Refining a nanobody against a bacterial STAS domain protein

The target was a bacterial STAS domain-containing protein, with this sequence: MTMEFATEIVGEKGYIRVNGDLDSEASGEALRKAFNEIFDKGKRTVVLDLSGVQIINSYGIGKVLMCYKRLKAENGVLMVKPLQGFVKEAFELLMLDKLIQIAG

The starting nanobody had this sequence: DVQLVESGGGLVQPGGSLRLSCAASGFSISTYAMGWFRQAPGKEREFIGAISQLRGRTFYAVSVKGRFTISRDNSKNTLYLQMNSLRPEDTAVYYCAAAFLFSRYADDYDYWGQGTLVTVSS

Structure prediction before any mutation:
Amino acid sequence: MTMEFATEIVGEKGYIRVNGDLDSEASGEALRKAFNEIFDKGKRTVVLDLSGVQIINSYGIGKVLMCYKRLKAENGVLMVKPLQGFVKEAFELLMLDKLIQIAG
Amino acid sequence: DVQLVESGGGLVQPGGSLRLSCAASGFSISTYAMGWFRQAPGKEREFIGAISQLRGRTFYAVSVKGRFTISRDNSKNTLYLQMNSLRPEDTAVYYCAAAFLFSRYADDYDYWGQGTLVTVSS
């Protein structure tokens, strides 16, 4: 239930590290706020670290897609890492692993 | 038409065991995440656990972890809930449900059974 989002800017890249599940309206809003912090500082390359996420549902997927669309509209890129467990299954079911770059 | 039918409910003593079944028709359970929920009188439906369709990963609510086990038999199109070490607070109507994406929230499930009553009492 407790969600923690850490943001960090290193050069031109913004990093968002998620600890907790992305499966509620509250967690989705927290992701949006973390993204806005980086986006409002002008960074257009964002790495979303999902290693601390066990479960993602339609709320979380919707917010990830919102981040993707906002970056794409300004010729930026969203990268996601790592995809594992239930999160990987969710991405595969929706073919999001074909749309969103996976960070190496 | 899509239908889920639970069975196996009944009266059991504290410490006892029951196995619930959920027979699906109109679709293959292999294409959905399948979950179990329960509802005690006057309470909201409570998530028990679920099993993912691609790799059979399971997730359980803390209140039942270690006591309940979800499994499925795709050849019989049937989902199971093995309930061990039952307690009076496990008394509820138990429902199976199906969703395209794995979730612990009832609102994400599209298909529901009618429920089967489990009563844990001496």
């Amino acid at each position: 239930m407790t969600m923690e989002f850490a943001t960090e800017i290193v050069g031109e890249k913004g990093y968002i590290r998620v600890n907790g599940d992305l499966d509620s309206e509250a967690s989705g809003e927290a992701l949006r706020k973390a993204f806005n912090e980086i986006f409002d500082k002008g960074k257009r390359t964002v790495v979303l670290d999902l290693s601390g996420v066990q479960i993602i549902n339609s709320y979380g997927i919707g917010k990830v897609l919102m981040c993707y669309k906002r970056l794409k509209a300004e010729n930026g890129v969203l990268m996601v890492k790592p995809l594992q467990g239930f999160v990987k299954e969710a991405f595969e079911l929706l073919m999001l692993d074909k749309l969103i770059q996976i960070a190496g | 038409d899509v239908q889920l039918v639970e069975s196996g409910g009944g009266l059991v003593q504290p410490g006892g065991s029951l196995r619930l079944s959920c027979a699906a028709s109109g679709f293959s359970i292999s294409t959905y995440a399948m979950g179990w929920f329960r509802q005690a009188p006057g309470k909201e439906r409570e998530f028990i656990g679920a099993i993912s369709q691609l790799r059979g990963r399971t997730f359980y609510a803390v209140s039942v972890k270690g006591r309940f086990t979800i499994s499925r038999d795709n050849s019989k199109n049937t989902l199971y809930l093995q309930m061990n070490s039952l307690r009076p607070e496990d008394t509820a109507v138990y429902y199976c449900a199906a969703a395209f994406l794995f979730s612990r929230y009832a609102d994400d499930y599209d298909y529901w059974g009618q429920g089967t009553l489990v009563t844990v009492s001496s």

The site on the target combined a hydrophobic helical patch (F86, A90, L93 and L94), the adjoining acids E89 and E92, a stretch from Q54 to I61, and an acidic loop carrying D21 and D23. The nanobody met it with its CDR2 and CDR3 loops. Residues are numbered sequentially along each chain, not by an antibody scheme.

Every structure and every effect on binding described here was computed, not measured. Each trial made one or two swaps in the parent, the best nanobody up to that point.

Trial 1, F59K/D108L, scored far below the starting design. Binder F59 had rested against target Q54, I55 and F86, and binder D108 had hydrogen-bonded to target N57. The variant could not be placed reliably, and neither swap could be blamed alone.

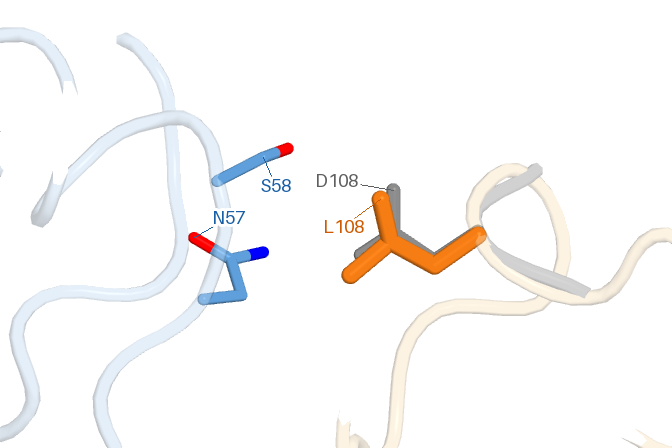
D108L is laid onto the parent's pose near target N57 and S58, with the old side chain gray, the new one orange and target residues blue. Only one of the repeated predictions is pictured each time, with dashes for its possible hydrogen bonds; the text follows the consensus of the predictions, so the two can differ.

Trial 2, L54I, was predicted to weaken binding. The leucine had touched target E89 and L93, with its backbone hydrogen-bonded to that glutamate. Isoleucine branches closer to the backbone and may have fitted this loop less well, though its pose was too uncertain to tell.

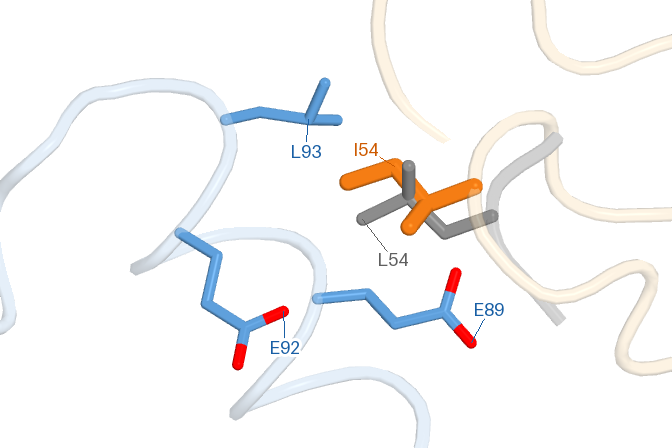
L54I is shown with target E89, E92 and L93.

In trial 3, F59N increased predicted affinity and was kept. The smaller, polar asparagine still touched target F86 but gave up target Q54 and I55, while binder R104 gained a contact with that isoleucine. Removing the ring may have let CDR3 settle more closely.

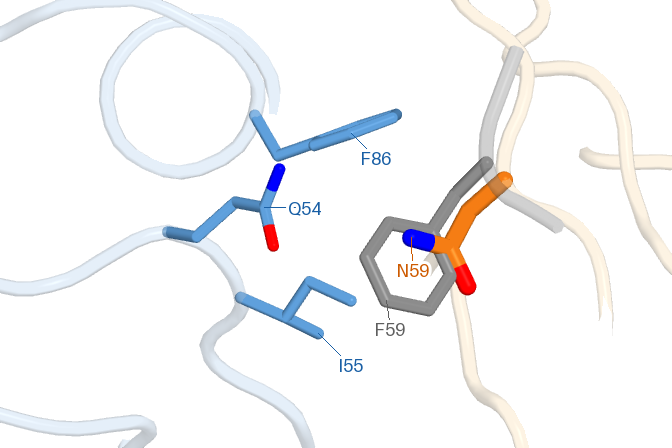
F59N is shown with target Q54, I55 and F86.

Trial 4, Q53L/L101F, was expected to hurt badly. In the parent, binder Q53 lay against target L93, and binder L101 against target A90 and L94. No dependable binding mode emerged. Both swaps offered hydrophobic side chains to a hydrophobic patch, so shape may have been the problem.

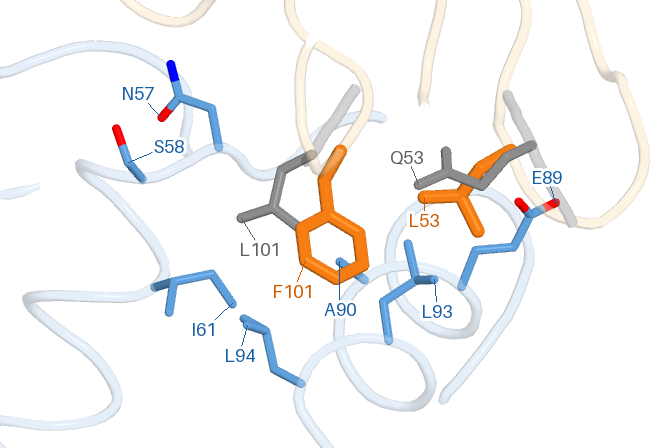
Q53L/L101F is overlaid on the parent's pose beside target A90, L93 and L94.

With R57S/N59W in trial 5, predicted affinity decreased. Serine kept the arginine's contact with target F86 but lost target G85 and the salt bridge to target E89. Tryptophan traded target F86 for Q54 and I55, and binder L101 reached target L93. The new packing apparently did not repay the losses.

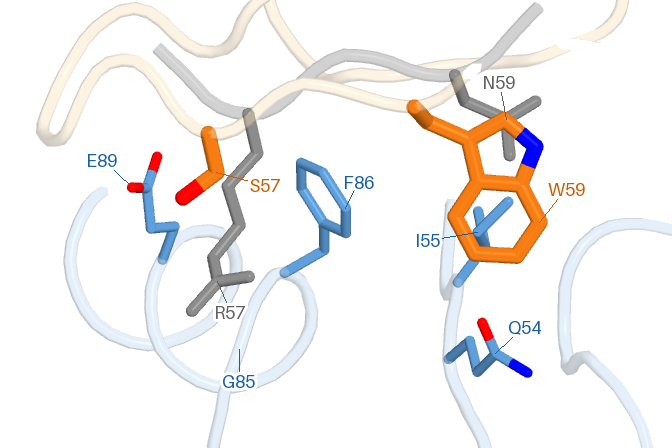
R57S/N59W is shown with target Q54, I55, G85, F86 and E89.

Trial 6, Y105E, scored far below the parent. The CDR3 tyrosine had leaned on target D23. Glutamate would bring a negative charge to that acidic loop, making repulsion a plausible cause, although there was no trustworthy pose to confirm it.

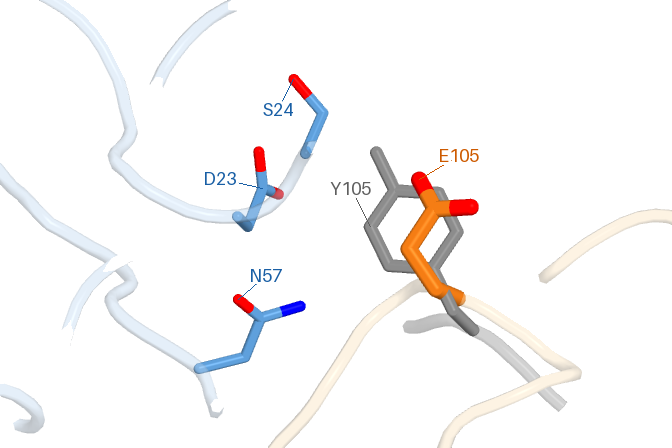
Y105E is shown with target D23, S24 and N57.

In trial 7, R57G/S103D was predicted to weaken binding greatly. Glycine removed the side chain that had touched target G85 and F86 and paired with target E89. Aspartate added a charge where serine had only grazed target N57. Either could have cost the variant its well-defined pose.

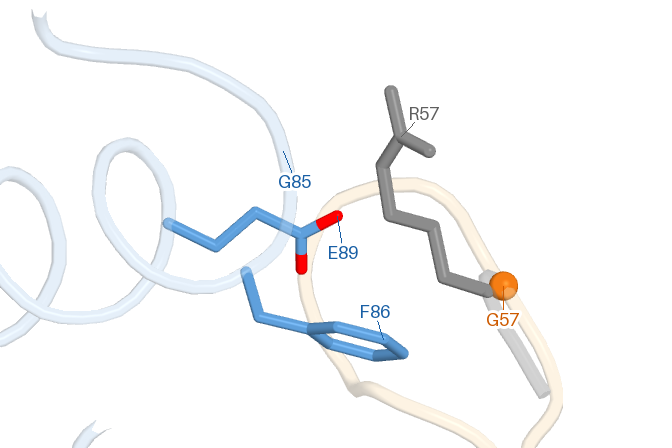
R57G is overlaid on the parent's pose beside target G85, F86 and E89.

Trial 8, L101N, sharply decreased predicted affinity. The CDR3 leucine had nestled against target A90 and L94, whose side chains offer an amide no hydrogen bonds. The variant's placement was unresolved, but this lone swap suggested that the position needed hydrophobic packing.

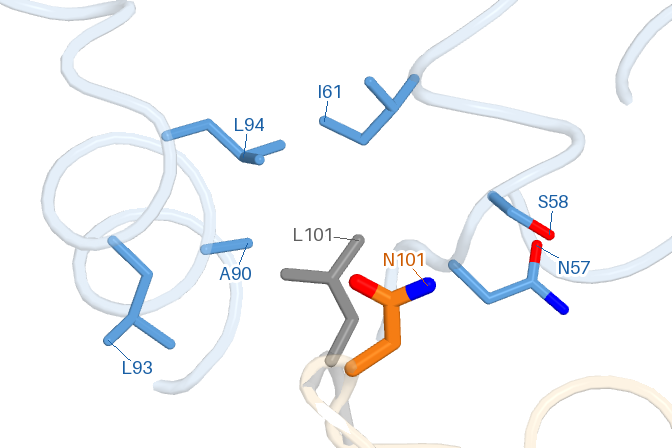
L101N is overlaid on the parent's pose beside target A90, L93 and L94.

Trial 9, R104Y/Y105L, was expected to hurt. The new tyrosine still touched target I55 and hydrogen-bonded to target D21, but being neutral it could not reproduce the arginine's salt bridges to target D21 and D23. Leucine preserved the packing on target D23. Elsewhere, binder R57 lost its salt bridge to target E89, and binder L101 lost target L94.

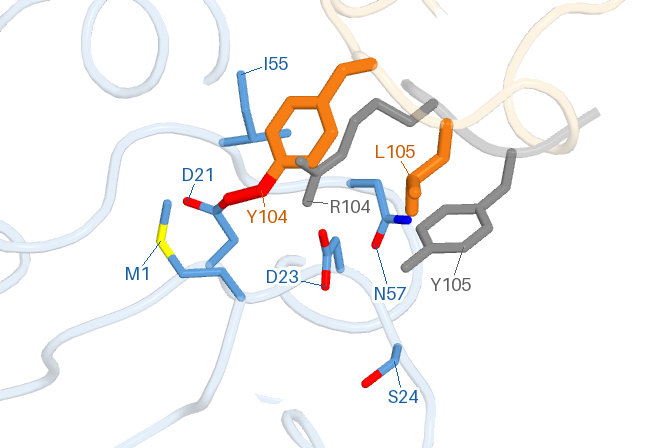
R104Y/Y105L is shown with target D21, D23 and I55.

In trial 10, Y105R/A106P was predicted to strengthen binding, and both swaps joined F59N in the parent. Arginine stayed against target D23 and added a hydrogen bond to its backbone, bringing positive charge to the acidic loop. Proline made no lasting target contact, so any contribution may have come from stiffening CDR3. Binder L101 gained target L93, while binder L54 and R55 lost backbone hydrogen bonds to target E89.

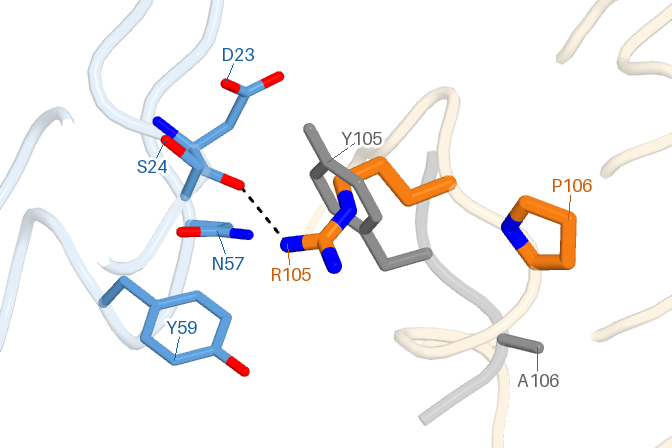
Y105R/A106P is shown with target D23, S24, N57 and Y59.

Trial 11, R104G, scored far below the new parent. The arginine had formed a salt bridge with target D21, hydrogen-bonded to target Q54 and lain against target I55. Glycine has no side chain to do any of this, which probably explained why no convincing complex emerged.

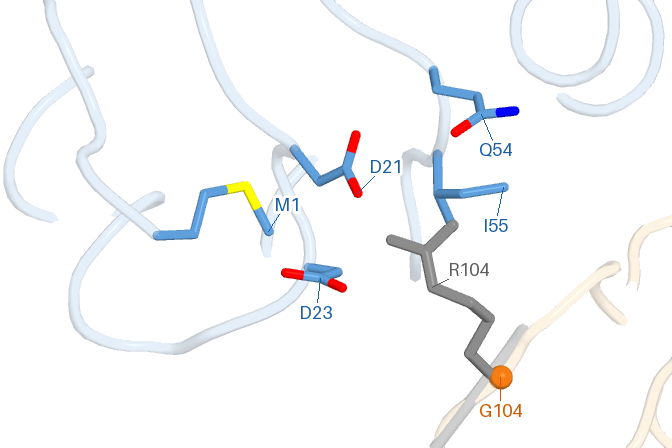
R104G is overlaid on the parent's pose beside target D21, D23, Q54 and I55.

With L101Q/F102M in trial 12, predicted affinity decreased steeply. Binder L101 had contacted target N57, A90, L93 and L94, and binder F102 had covered target I55 and F86. The new contacts could not be assigned. A polar amide at 101 echoed trial 8, though the methionine may also have contributed.

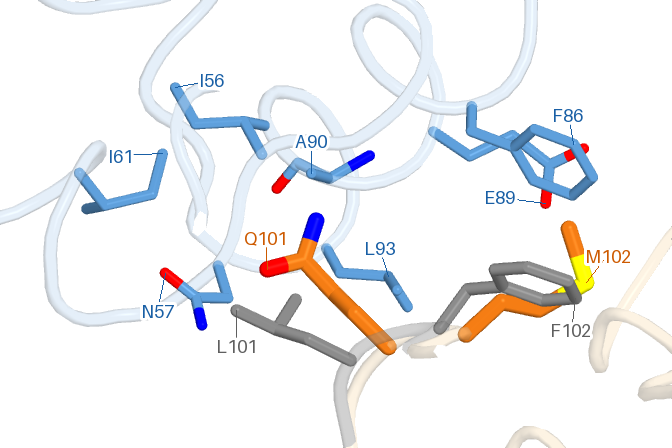
L101Q/F102M is overlaid on the parent's pose beside target N57, F86, A90 and L93.

Trial 13, R105S, was predicted to weaken binding. The short serine lost both the packing on target D23 and the hydrogen bond to its backbone, and found no stable replacement. Since binder P106 remained, the arginine itself appeared to be useful.

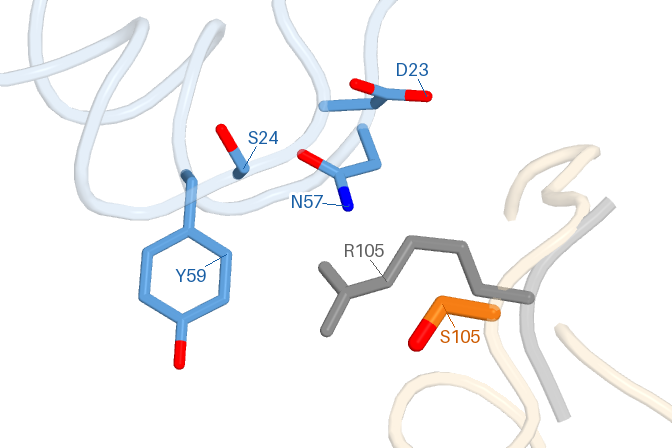
R105S is shown with target D23, S24, N57 and Y59.

Trial 14, F102V/D108Q, scored above the parent and was carried forward. Valine kept target F86 but released target I55, which binder N59 picked up. Glutamine, longer and uncharged, replaced the aspartate's hydrogen bond to target N57 with packing, and hydrogen-bonded to target S58.

Binder S103 and D107 also gained hydrogen bonds, to target N57 and Y59 respectively. Binder L101 lost target L94, and binder R105 lost its bond to the backbone of target D23. The wider polar network may have outweighed those losses, but neither swap was tested alone.

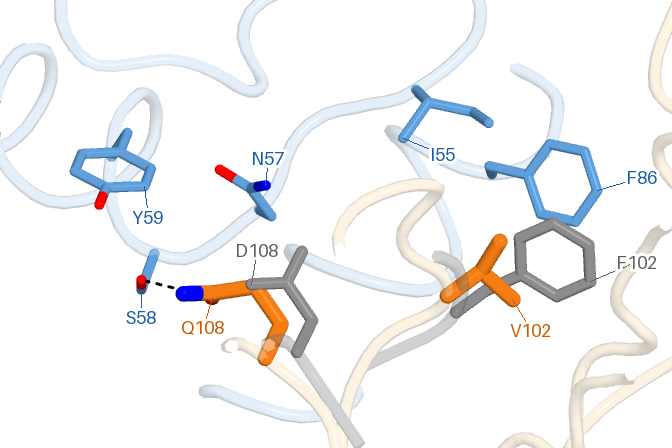
F102V/D108Q is shown with target I55, N57, S58, Y59 and F86.

In trial 15, L54H/R104N was expected to hurt severely. Histidine replaced a leucine lying on target E89 and L93. Asparagine, short and neutral, replaced an arginine that paired with target D21 and D23 and also met target Q54 and I55. The resulting pose was uncertain, and both positions had already proved sensitive to single swaps.

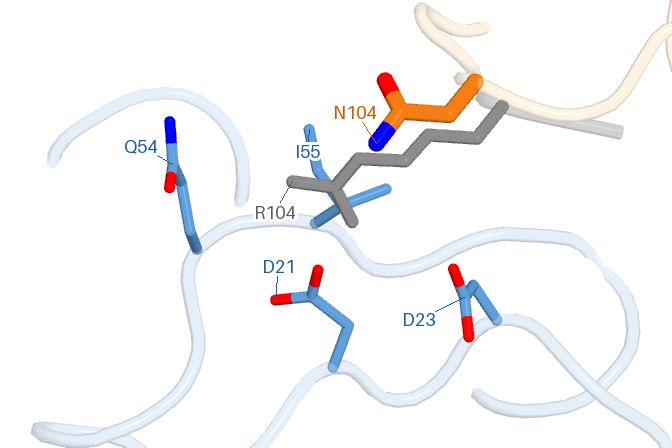
R104N is shown with target D21, D23, Q54 and I55.

Trial 16, L54T/R105Y, greatly decreased predicted affinity. Threonine hydrogen-bonded to target E89 and still touched target L93, while tyrosine lay on target D23 instead of the arginine's partner, target Y59. Binder R57 regained its salt bridge to target E89, but binder S103 lost its bond to target N57, and binder R55 came near the like-charged target K88. These mixed changes did not fully explain so large a drop.

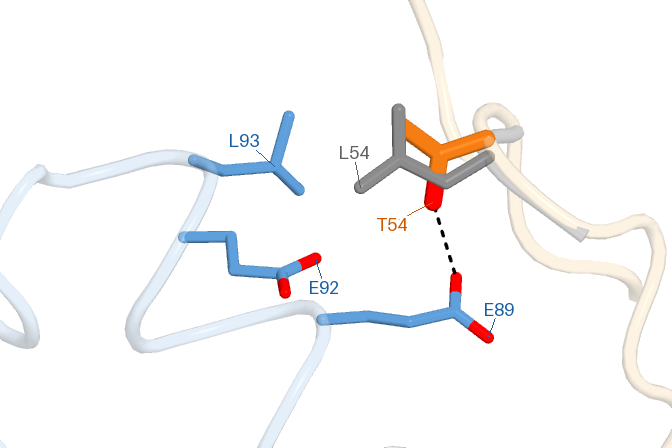
L54T is shown with target E89, E92 and L93.

The best design was therefore the one from trial 14, carrying F59N/F102V/Y105R/A106P/D108Q. It scored far above the start, and its interface was modelled with moderate confidence.

Its sequence was: DVQLVESGGGLVQPGGSLRLSCAASGFSISTYAMGWFRQAPGKEREFIGAISQLRGRTNYAVSVKGRFTISRDNSKNTLYLQMNSLRPEDTAVYYCAAAFLVSRRPDQYDYWGQGTLVTVSS

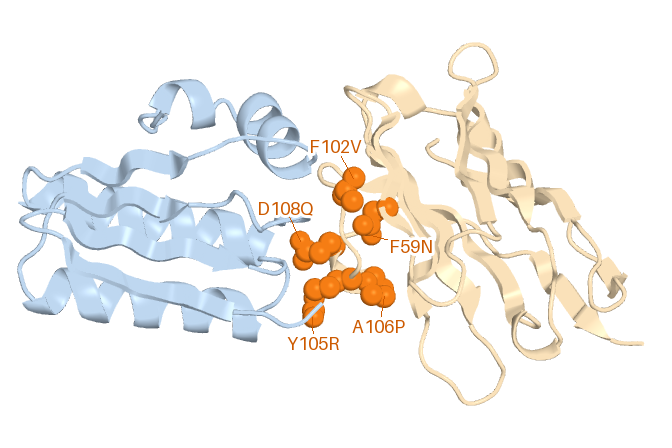
The whole final complex is shown with the target pale blue, the binder pale orange and the side chains that differ from the start as orange spheres.

Against this target, the predictions favored positive charge in CDR3 near the acidic loop and well-fitted aliphatic side chains on the helical patch. That meant binder R104 pairing with target D21 and D23, a second arginine at binder 105, binder L101 against target A90, and binder L54 against target E89 and L93. Binder R57, over target G85 and F86, also seemed worth keeping, though it was only changed in double swaps.

They also favored a small polar asparagine at binder 59 and, as a pair, valine at binder 102 on target F86 with glutamine at binder 108 beside target N57 and S58. The binder changes they argued against were a polar residue at 101, loss of the arginine at 104, an acidic or very short side chain at 105, and even a conservative reshaping of L54.